Interviewer: The target is the putative transposase (YhgA-like domain-containing protein) from Legionella nautarum.

Target sequence: MLFKTKIGKKEAYLYILLEHQSSPDELMPFRLLKYLCNIMDNHLKSQKAKKLPLVYPLVIYHGKRKYPFSTNLSDLIDAPKELVDSYFLKPFQLMDLGQIDDKVLKQHAWSGVMEFALKHIFARDILPYLKEIADILHKLTLSGGRHYIEIVLQYLLERGELSDQSKFFSLINKEIFPDVGEKIMSLQNN

Starting minibinder: SEKEKNKKKAKEFLIEVAKLAEKYMDPEDAETLIELISIILNNDEFEPYEPESIDKDGNIIWRQL

Predicted complex (target, then binder):
């Protein structure tokens, strides 16, 4: 049963689920999460609201046996408790690369080229940005970074906007090294 | 009306839920739930719903009582 009301001018919901001991659901915390999300989504659609409503869930369990399962959603996750407790339902981690100066990203050695690529992936043309890091990519090939460079270049080819793909592969072959360009072209054709 | 009968039954149910909360729940949790129930019971325009169906995307379609 769902009870819609107002707290002041804000809509709020009380959701009451009656569960009998003959059919206890071990995944009840996940089931409630799905209902919570459904109620919140309907609220956003129907109200053109910009914020989520309060939704208070209650399970009333009926039977002679003690309720046999956890009521905590985090207990359903098949992973070490310390790991789950470190991230689950906490503020999500954010790397805002647009707020990091390009000079700082280029100084990040092995990680800097991927960070730079992600920052500029939505540009109308990624070729000028690839040109900016080509020397760094070449230096990384000389220090054993070949596989990492292939990943970066494949990401740019798959997700980036390119004004001219021939120029992209030509830049790789002339300024980075030729077999990296050939390998990425082969993966694209598969 | 049928709508008024359904609201009366919903209020009676919520009163029983509040009694169960006071008797069986931890005091801090019971206080929160009873406060919310009190807000609902003091609002003549609250709307009770039941599940009617599940759409093809798994969303619950709610029917106002």
């Amino acid at each position: 049963m769902l009870f819609k009301t107002k707290i002041g001018k804000k809509e709020a919901y009380l959701y009451i689920l009656l569960e009998h001991q003959s059919s206890p659901d071990e995944l009840m915390p996940f089931r409630l999460l799905k209902y919570l999300c459904n109620i919140m989504d309907n609220h956003l659609k129907s109200q053109k609201a910009k914020k989520l409503p309060l939704v208070y869930p209650l399970v009333i369990y009926h039977g002679k046996r003690k309720y046999p399962f956890s009521t905590n959603l985090s207990d359903l996750i098949d992973a070490p408790k310390e790991l789950v407790d470190s991230y689950f339902l906490k503020p999500f981690q954010l790397m805002d690369l647009g707020q990091i100066d390009d000079k700082v990203l280029k100084q990040h050695a092995w990680s800097g080229v991927m960070e730079f690529a992600l920052k500029h992936i939505f540009a109308r043309d990624i070729l000028p940005y690839l040109k900016e890091i080509a020397d760094i990519l070449h230096k990384l090939t000389l220090s054993g970074g070949r596989h990492y460079i292939e990943i970066v270049l494949q990401y740019l080819l798959e997700r980036g906007e390119l004004s001219d793909q021939s120029k992209f592969f030509s830049l790789i072959n002339k300024e980075i090294f030729p077999d990296v360009g050939e390998k990425i072209m082969s993966l694209q054709n598969n | 009306s049928e709508k008024e009968k359904n609201k009366k039954k919903a209020k009676e149910f919520l009163i029983e839920v509040a009694k169960l909360a006071e008797k069986y729940m931890d005091p801090e949790d019971a206080e929160t739930l009873i406060e919310l129930i009190s807000i609902i019971l003091n609002n003549d325009e609250f709307e009770p719903y039941e599940p009617e169906s599940i759409d093809k995307d798994g969303n619950i379609i709610w029917r106002q009582l």

Designer: Every structure and binding outcome here is computed, with no measured affinities behind it.

Interviewer: Would Leu33Glu with Tyr49Ser in the binder tighten or loosen its grip on the target?

Designer: Loosen it, the predictions say. Our Leu33 rests against the target's Leu14, Tyr56 and Leu58, while our Tyr49 lies against its Leu2 and Lys4. This candidate cannot be placed reliably. A charge in a greasy patch could hurt, as could losing the ring, so the starting design remains the current lead.

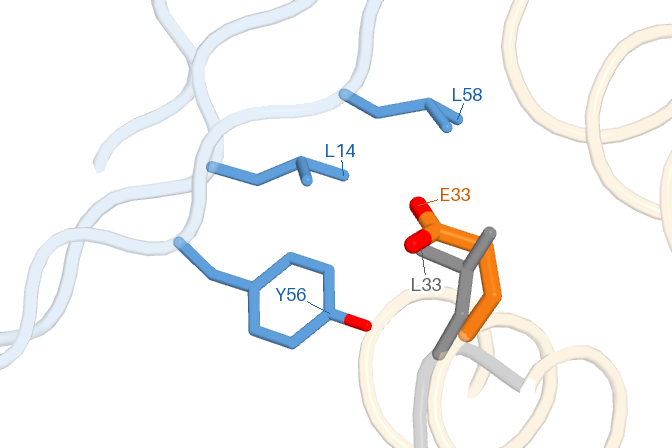
Leu33Glu near the target's Leu14, Tyr56 and Leu58, with the old side chain gray, the new one orange and target residues blue. In every panel, a dashed line is a polar contact in that particular model; the text goes by what most predictions agree on, which may be fewer bonds.

Interviewer: Does Phe13Ile leave binding unchanged?

Designer: Yes, about unchanged as modelled. In our first helix, phenylalanine reaches the target's Met1, Phe3 and Ile16; isoleucine reaches only Met1. The lost contacts apparently matter little, but with no gain, Phe13 stays.

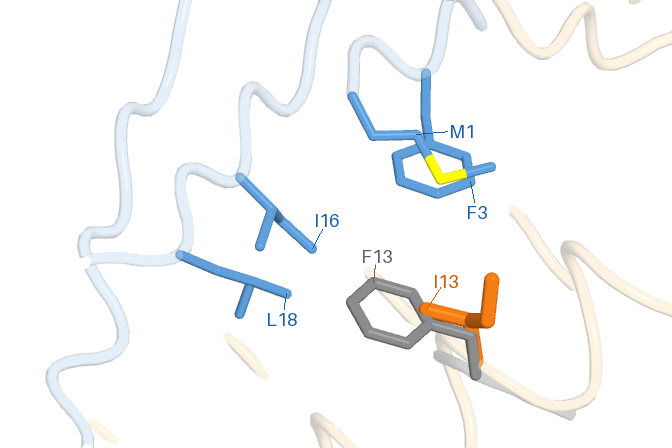
Phe13Ile beside the target's Met1, Phe3, Ile16 and Leu18.

Interviewer: If Ala10Leu were built, would it beat the current lead?

Designer: Probably not; they are predicted to be even. Alanine, in the same helix, only grazes the target's Phe3. Leucine settles against it, and our Trp62 picks up the target's Tyr35, yet neither brings a benefit. Ala10 remains.

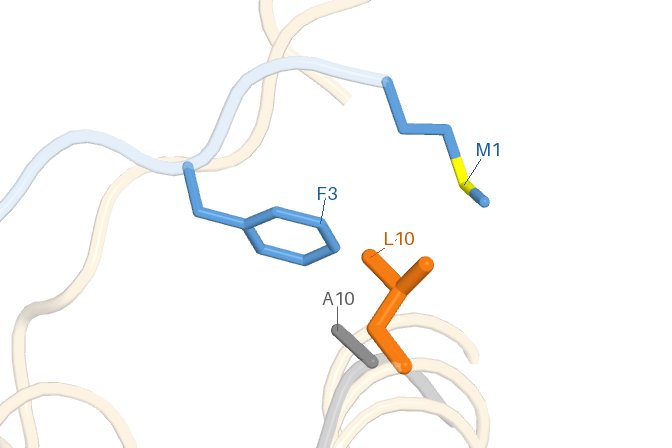
Ala10Leu near the target's Met1 and Phe3.

Interviewer: Does Ile40Tyr bind more tightly or more loosely than the current lead?

Designer: More loosely, by prediction. Ile40, in our second helix, nestles against the target's Thr5 and Leu14. With tyrosine, no dependable binding arrangement emerges, perhaps because the long ring and its hydroxyl do not fit there. Isoleucine stays.

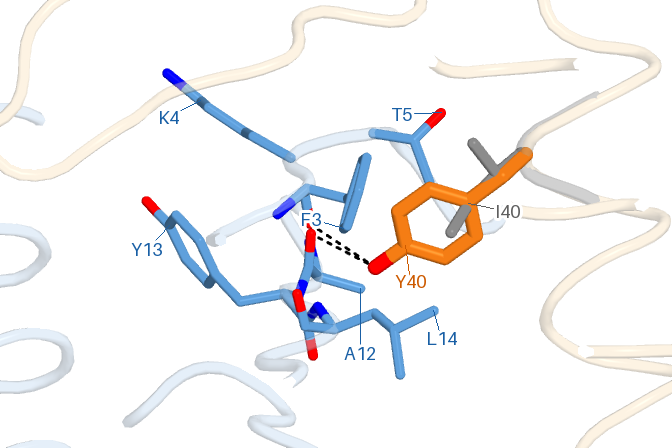
Ile40Tyr among target residues including Phe3, Thr5 and Leu14.

Interviewer: Would Pro51Glu tighten or loosen the grip?

Designer: Tighten it, in the model. Proline, in our first strand, has no lasting contact with the target. Glutamate lies against the target's Tyr35 and hydrogen-bonds to it, a natural pairing for a carboxylate and a tyrosine hydroxyl. Our Glu47 also gains a salt bridge to the target's Lys4, and our Ile60 meets its Asn38. This candidate becomes the current lead.

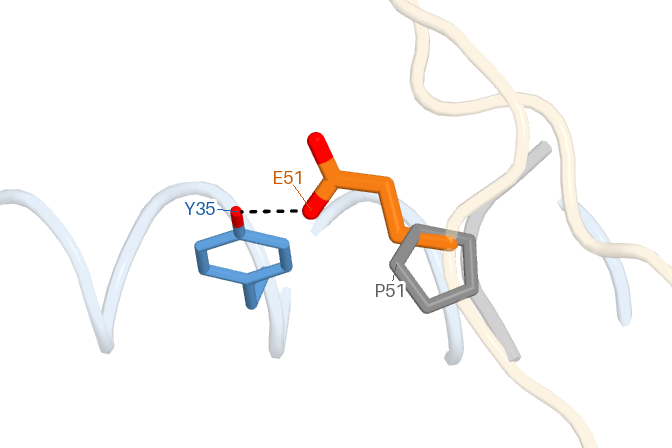
Pro51Glu beside the target's Tyr35.

Interviewer: Does Ala10Gly leave binding as it is?

Designer: No, predicted binding goes down. Both residues just brush the target's Phe3, and our Phe46 even gains contact with that ring, so the contacts don't explain it. Glycine's flexibility may destabilize the helix. Alanine stays.

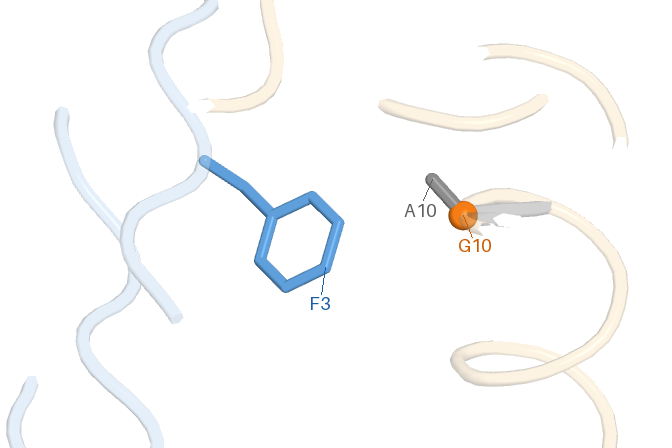
Ala10Gly near the target's Phe3.

Interviewer: Assuming Ile60Pro were made, would it outdo the current lead?

Designer: Most likely, yes, according to the calculations. Both residues, in our second strand, sit against the target's Tyr35 and Asn38, while our Phe13 newly reaches its Leu18. Proline may hold the backbone in a helpful shape, though the contacts cannot establish that. The replacement is carried forward.

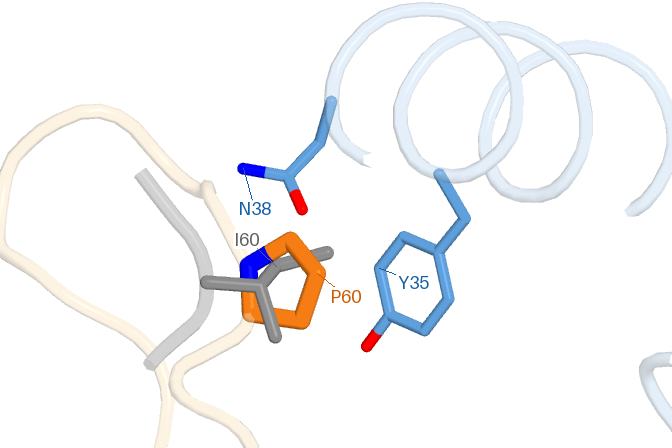
Ile60Pro beside the target's Tyr35 and Asn38.

Interviewer: Is Tyr49Phe a tighter or looser binder?

Designer: Neither; it is expected to bind about as well. Phenylalanine keeps the backbone hydrogen bond to the target's Leu2 and the contact with its Lys4, but no longer packs against Leu2. The hydroxyl seems dispensable. We keep Tyr49.

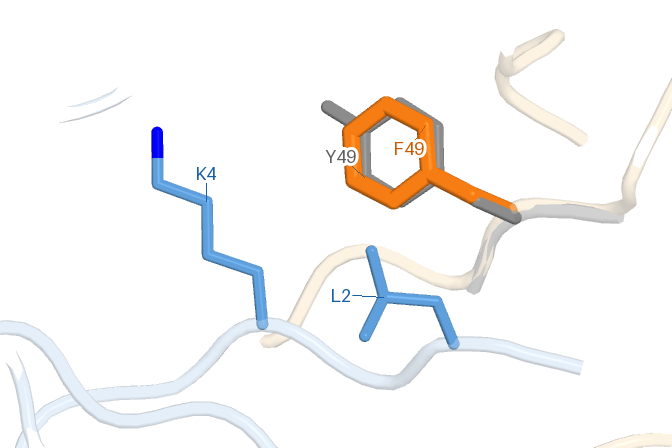
Tyr49Phe beside the target's Leu2 and Lys4.

Interviewer: Would Thr32Ile strengthen or weaken the hold?

Designer: Neither, going by the predictions. Threonine, in our second helix, only skims the target's Tyr56 at this stage. Isoleucine makes fuller nonpolar contact with the ring, but that is evidently not enough. The current lead stands.

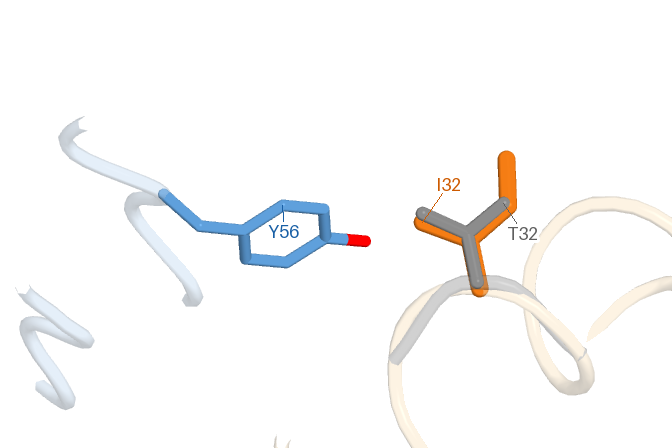
Thr32Ile beside the target's Tyr56.

Interviewer: Does Phe46Trp with Tyr49Glu leave binding unchanged?

Designer: No, computed binding drops sharply. Phe46, in our loop, leans on the target's Phe3, and our Tyr49 runs alongside its Leu2 and Lys4. The candidate's position on the target becomes uncertain. Tryptophan may crowd the site, or glutamate may be a poor substitute for a ring. Neither is kept.

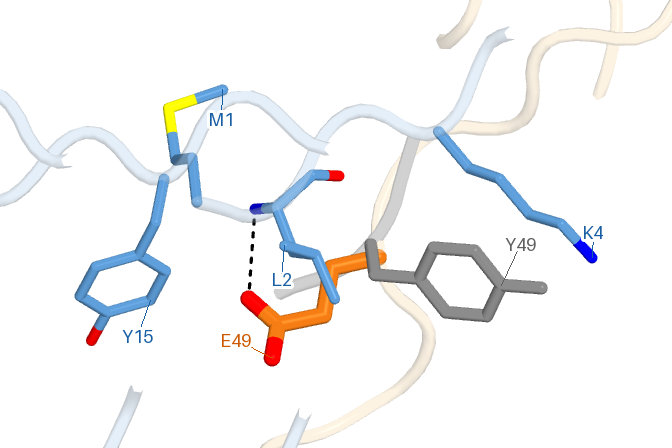
Tyr49Glu near the target's Met1, Leu2, Lys4 and Tyr15.

Interviewer: Would a candidate with Leu36Ile and Trp62Phe beat the current lead?

Designer: Probably not; it is predicted to fall short. Position 36 still touches the target's Leu14 and Tyr56. At 62, phenylalanine retains the target's Leu2, Tyr15 and Ile39 but loses Tyr35 and, lacking tryptophan's ring NH, the hydrogen bond to Asn38. Our Glu51 also stops packing against Tyr35, though our Asn59 meets Asn38. That suggests the tryptophan matters, but Leu36Ile could contribute too. Both are dropped.

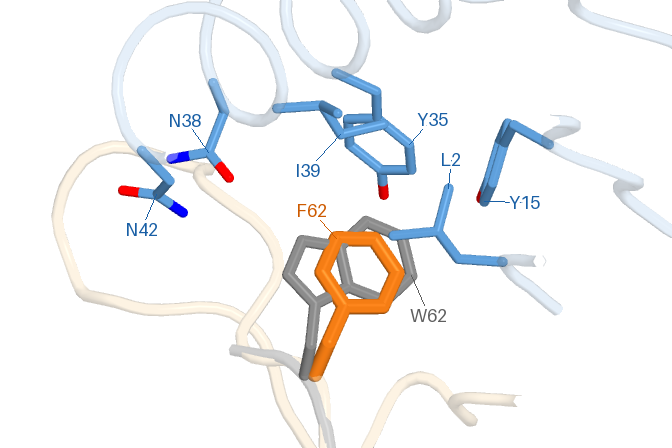
Trp62Phe among target residues including Leu2, Tyr15, Tyr35, Asn38 and Ile39.

Interviewer: With Leu14Lys and Ile40Val, is binding tighter or looser?

Designer: Much looser, as modelled. Our Leu14 covers the target's Phe3, and our Ile40 meets the target's Thr5 and Leu14. The candidate has no trustworthy placement. Lysine brings charge to a nonpolar contact and valine may leave a gap, but their effects cannot be separated. The current lead stays.

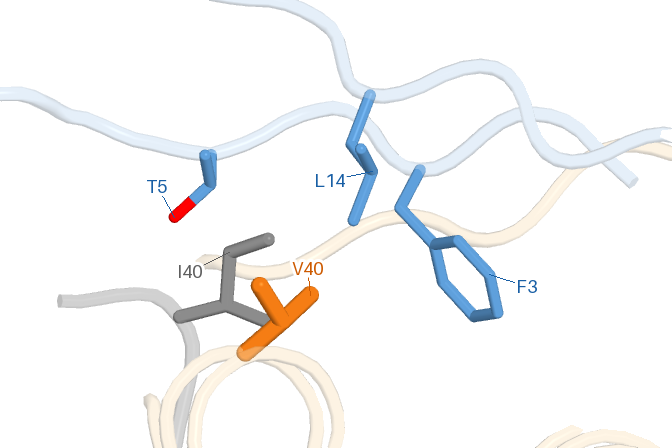
Ile40Val near the target's Phe3, Thr5 and Leu14.

Interviewer: Would Gln64Lys tighten or loosen the grip?

Designer: Neither, in the predictions. At this spot in our second strand, neither residue keeps contact with the target, so the added charge presumably finds no partner. Gln64 remains.

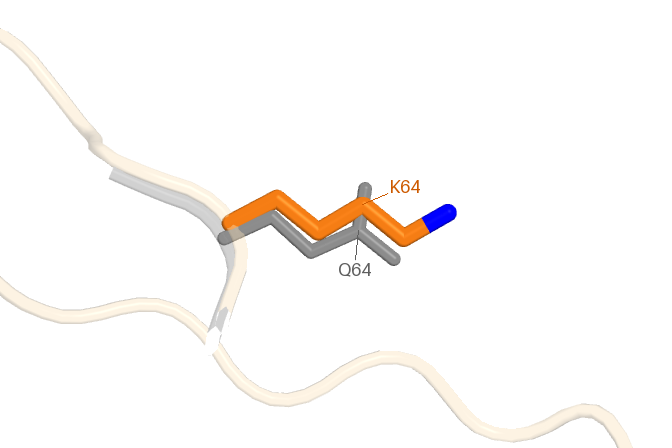
Gln64Lys, with no target residue near enough to draw.

Interviewer: Is binding the same after Asn43Asp?

Designer: No, predicted binding goes up. This loop residue keeps its hydrogen bond to the target's Thr5 and adds another to the backbone of Lys6. Aspartate is a strong acceptor with nearly asparagine's shape, which may suit these neighbors. This is now the current lead.

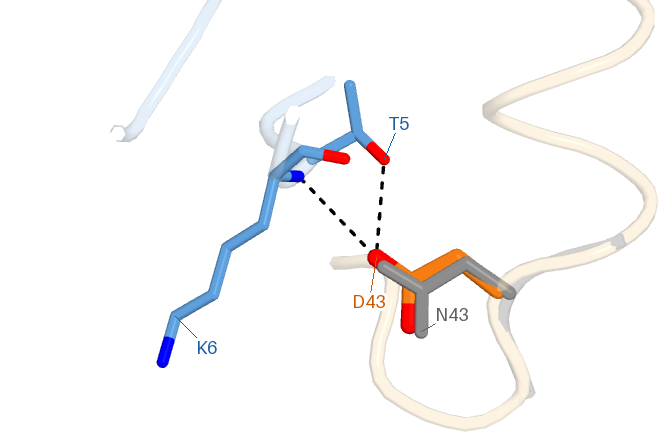
Asn43Asp beside the target's Thr5 and Lys6.

Interviewer: If Thr32Ile and Pro48Leu were combined, would they beat the current lead?

Designer: Most likely, yes, the model suggests. Position 32 touches the target's Tyr56 before and after, as position 48, in our first strand, does its Phe3. Our Ala10, Ile40 and Phe46 now close around Phe3, while our Phe13 leaves it and our Asp43 loses its bond to the target's Lys6. Thr32Ile alone made no difference earlier, which hints at better packing from Leu48, but Pro48Leu is never tested alone. Both carry forward.

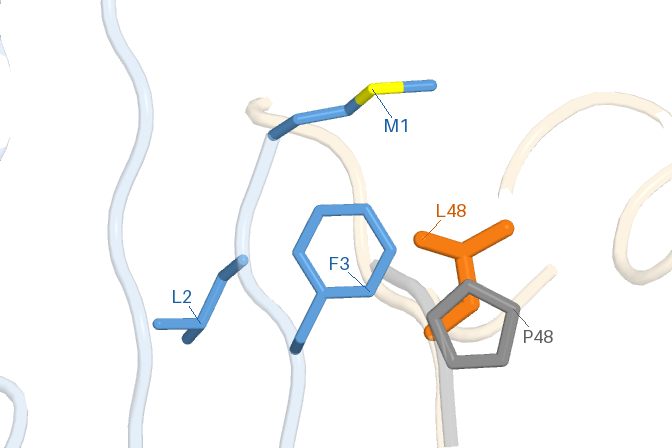
Pro48Leu near the target's Met1, Leu2 and Phe3.

Interviewer: Does Leu33Gln bind more tightly or more loosely?

Designer: More loosely, by calculation. Glutamine, in our second helix, still reaches the target's Tyr56 and Leu58 but loses its Leu14. A polar amide probably suits this hydrophobic patch poorly, consistent with the earlier candidate containing glutamate here. Leu33 stays.

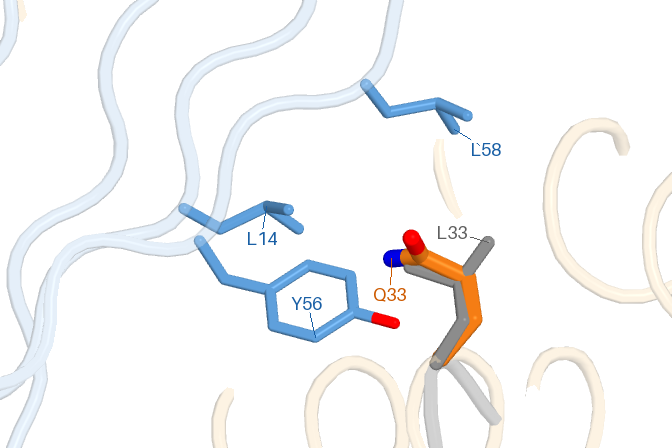
Leu33Gln beside the target's Leu14, Tyr56 and Leu58.

Interviewer: Would Ile54Glu firm up or relax the grip?

Designer: Neither, as predicted. Isoleucine, in our first strand, hardly meets the target's Tyr35, whereas glutamate hydrogen-bonds to it. Our Glu51 already bonds to that tyrosine, so another partner may add little. Ile54 remains.

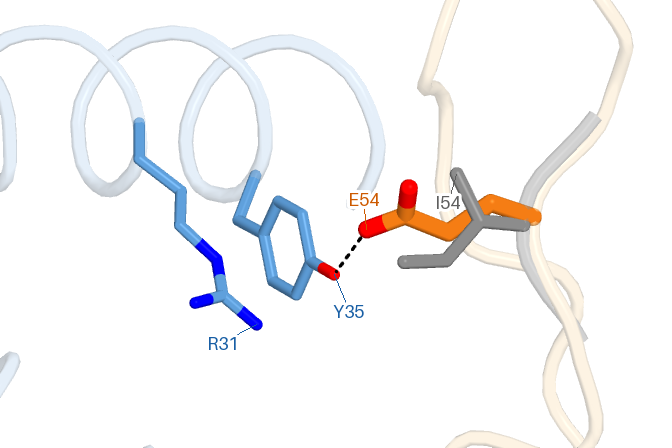
Ile54Glu near the target's Arg31 and Tyr35.

Interviewer: Does Glu51Tyr leave binding unchanged?

Designer: No, modelled binding goes down. Tyrosine still lies against the target's Tyr35, but the hydrogen bond disappears. Proline lacks that bond too and also fares worse than glutamate, which suggests packing alone is insufficient here. Glu51 stays.

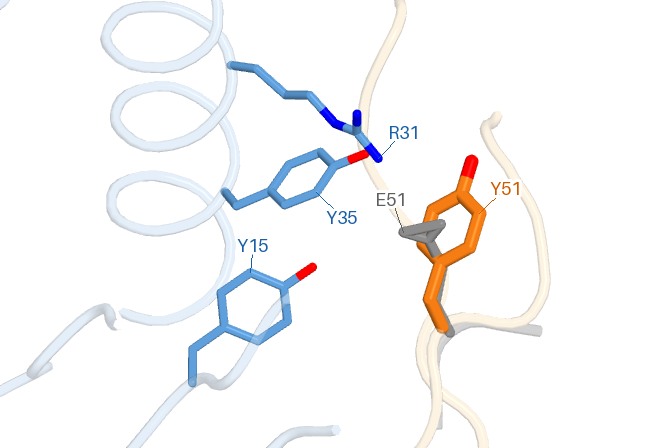
Glu51Tyr near the target's Tyr15, Arg31 and Tyr35.

Interviewer: Which design comes out best overall?

Designer: The one carrying Thr32Ile, Asn43Asp, Pro48Leu, Pro51Glu and Ile60Pro. It is predicted to bind far better than the starting design, with a confidently modelled interface.

Final sequence: SEKEKNKKKAKEFLIEVAKLAEKYMDPEDAEILIELISIILNDDEFELYEEESIDKDGNPIWRQL

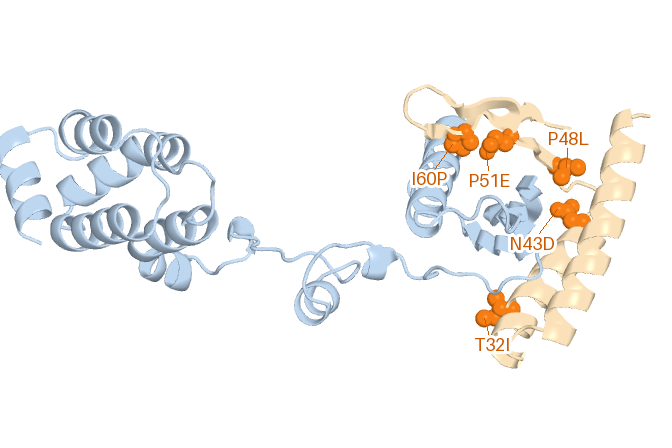
The final complex, with the target pale blue, the binder pale orange and side chains that differ from the start as orange spheres.

Interviewer: What does this target want from a binder?

Designer: The predictions favor nonpolar cover over the target's strands. Our Ala10, Leu14, Ile40, Phe46 and Leu48 surround its Phe3. Our Ile32, Leu33 and Leu36 cover its Tyr56 region, and our Phe13 and Val17 meet its Ile16. Our Glu47 and Tyr49 pair backbone to backbone with its Lys4 and Leu2, and either tyrosine or phenylalanine serves at 49.

They also favor well-placed acidic groups: our Asp43 at the target's Thr5, Glu47 at its Lys4 and Glu51 at its Tyr35. Against the target's helical Tyr35 and Asn38, they favor proline at 60 and probably tryptophan, with its hydrogen-bond donor, at 62.

They disfavor glycine at 10, glutamine at 33, and tyrosine at 40 or 51. Charge at 14, 33 or 49 looks risky, though that evidence comes only from paired replacements. Simply adding a contact, as at 10 or 54, need not improve predicted binding.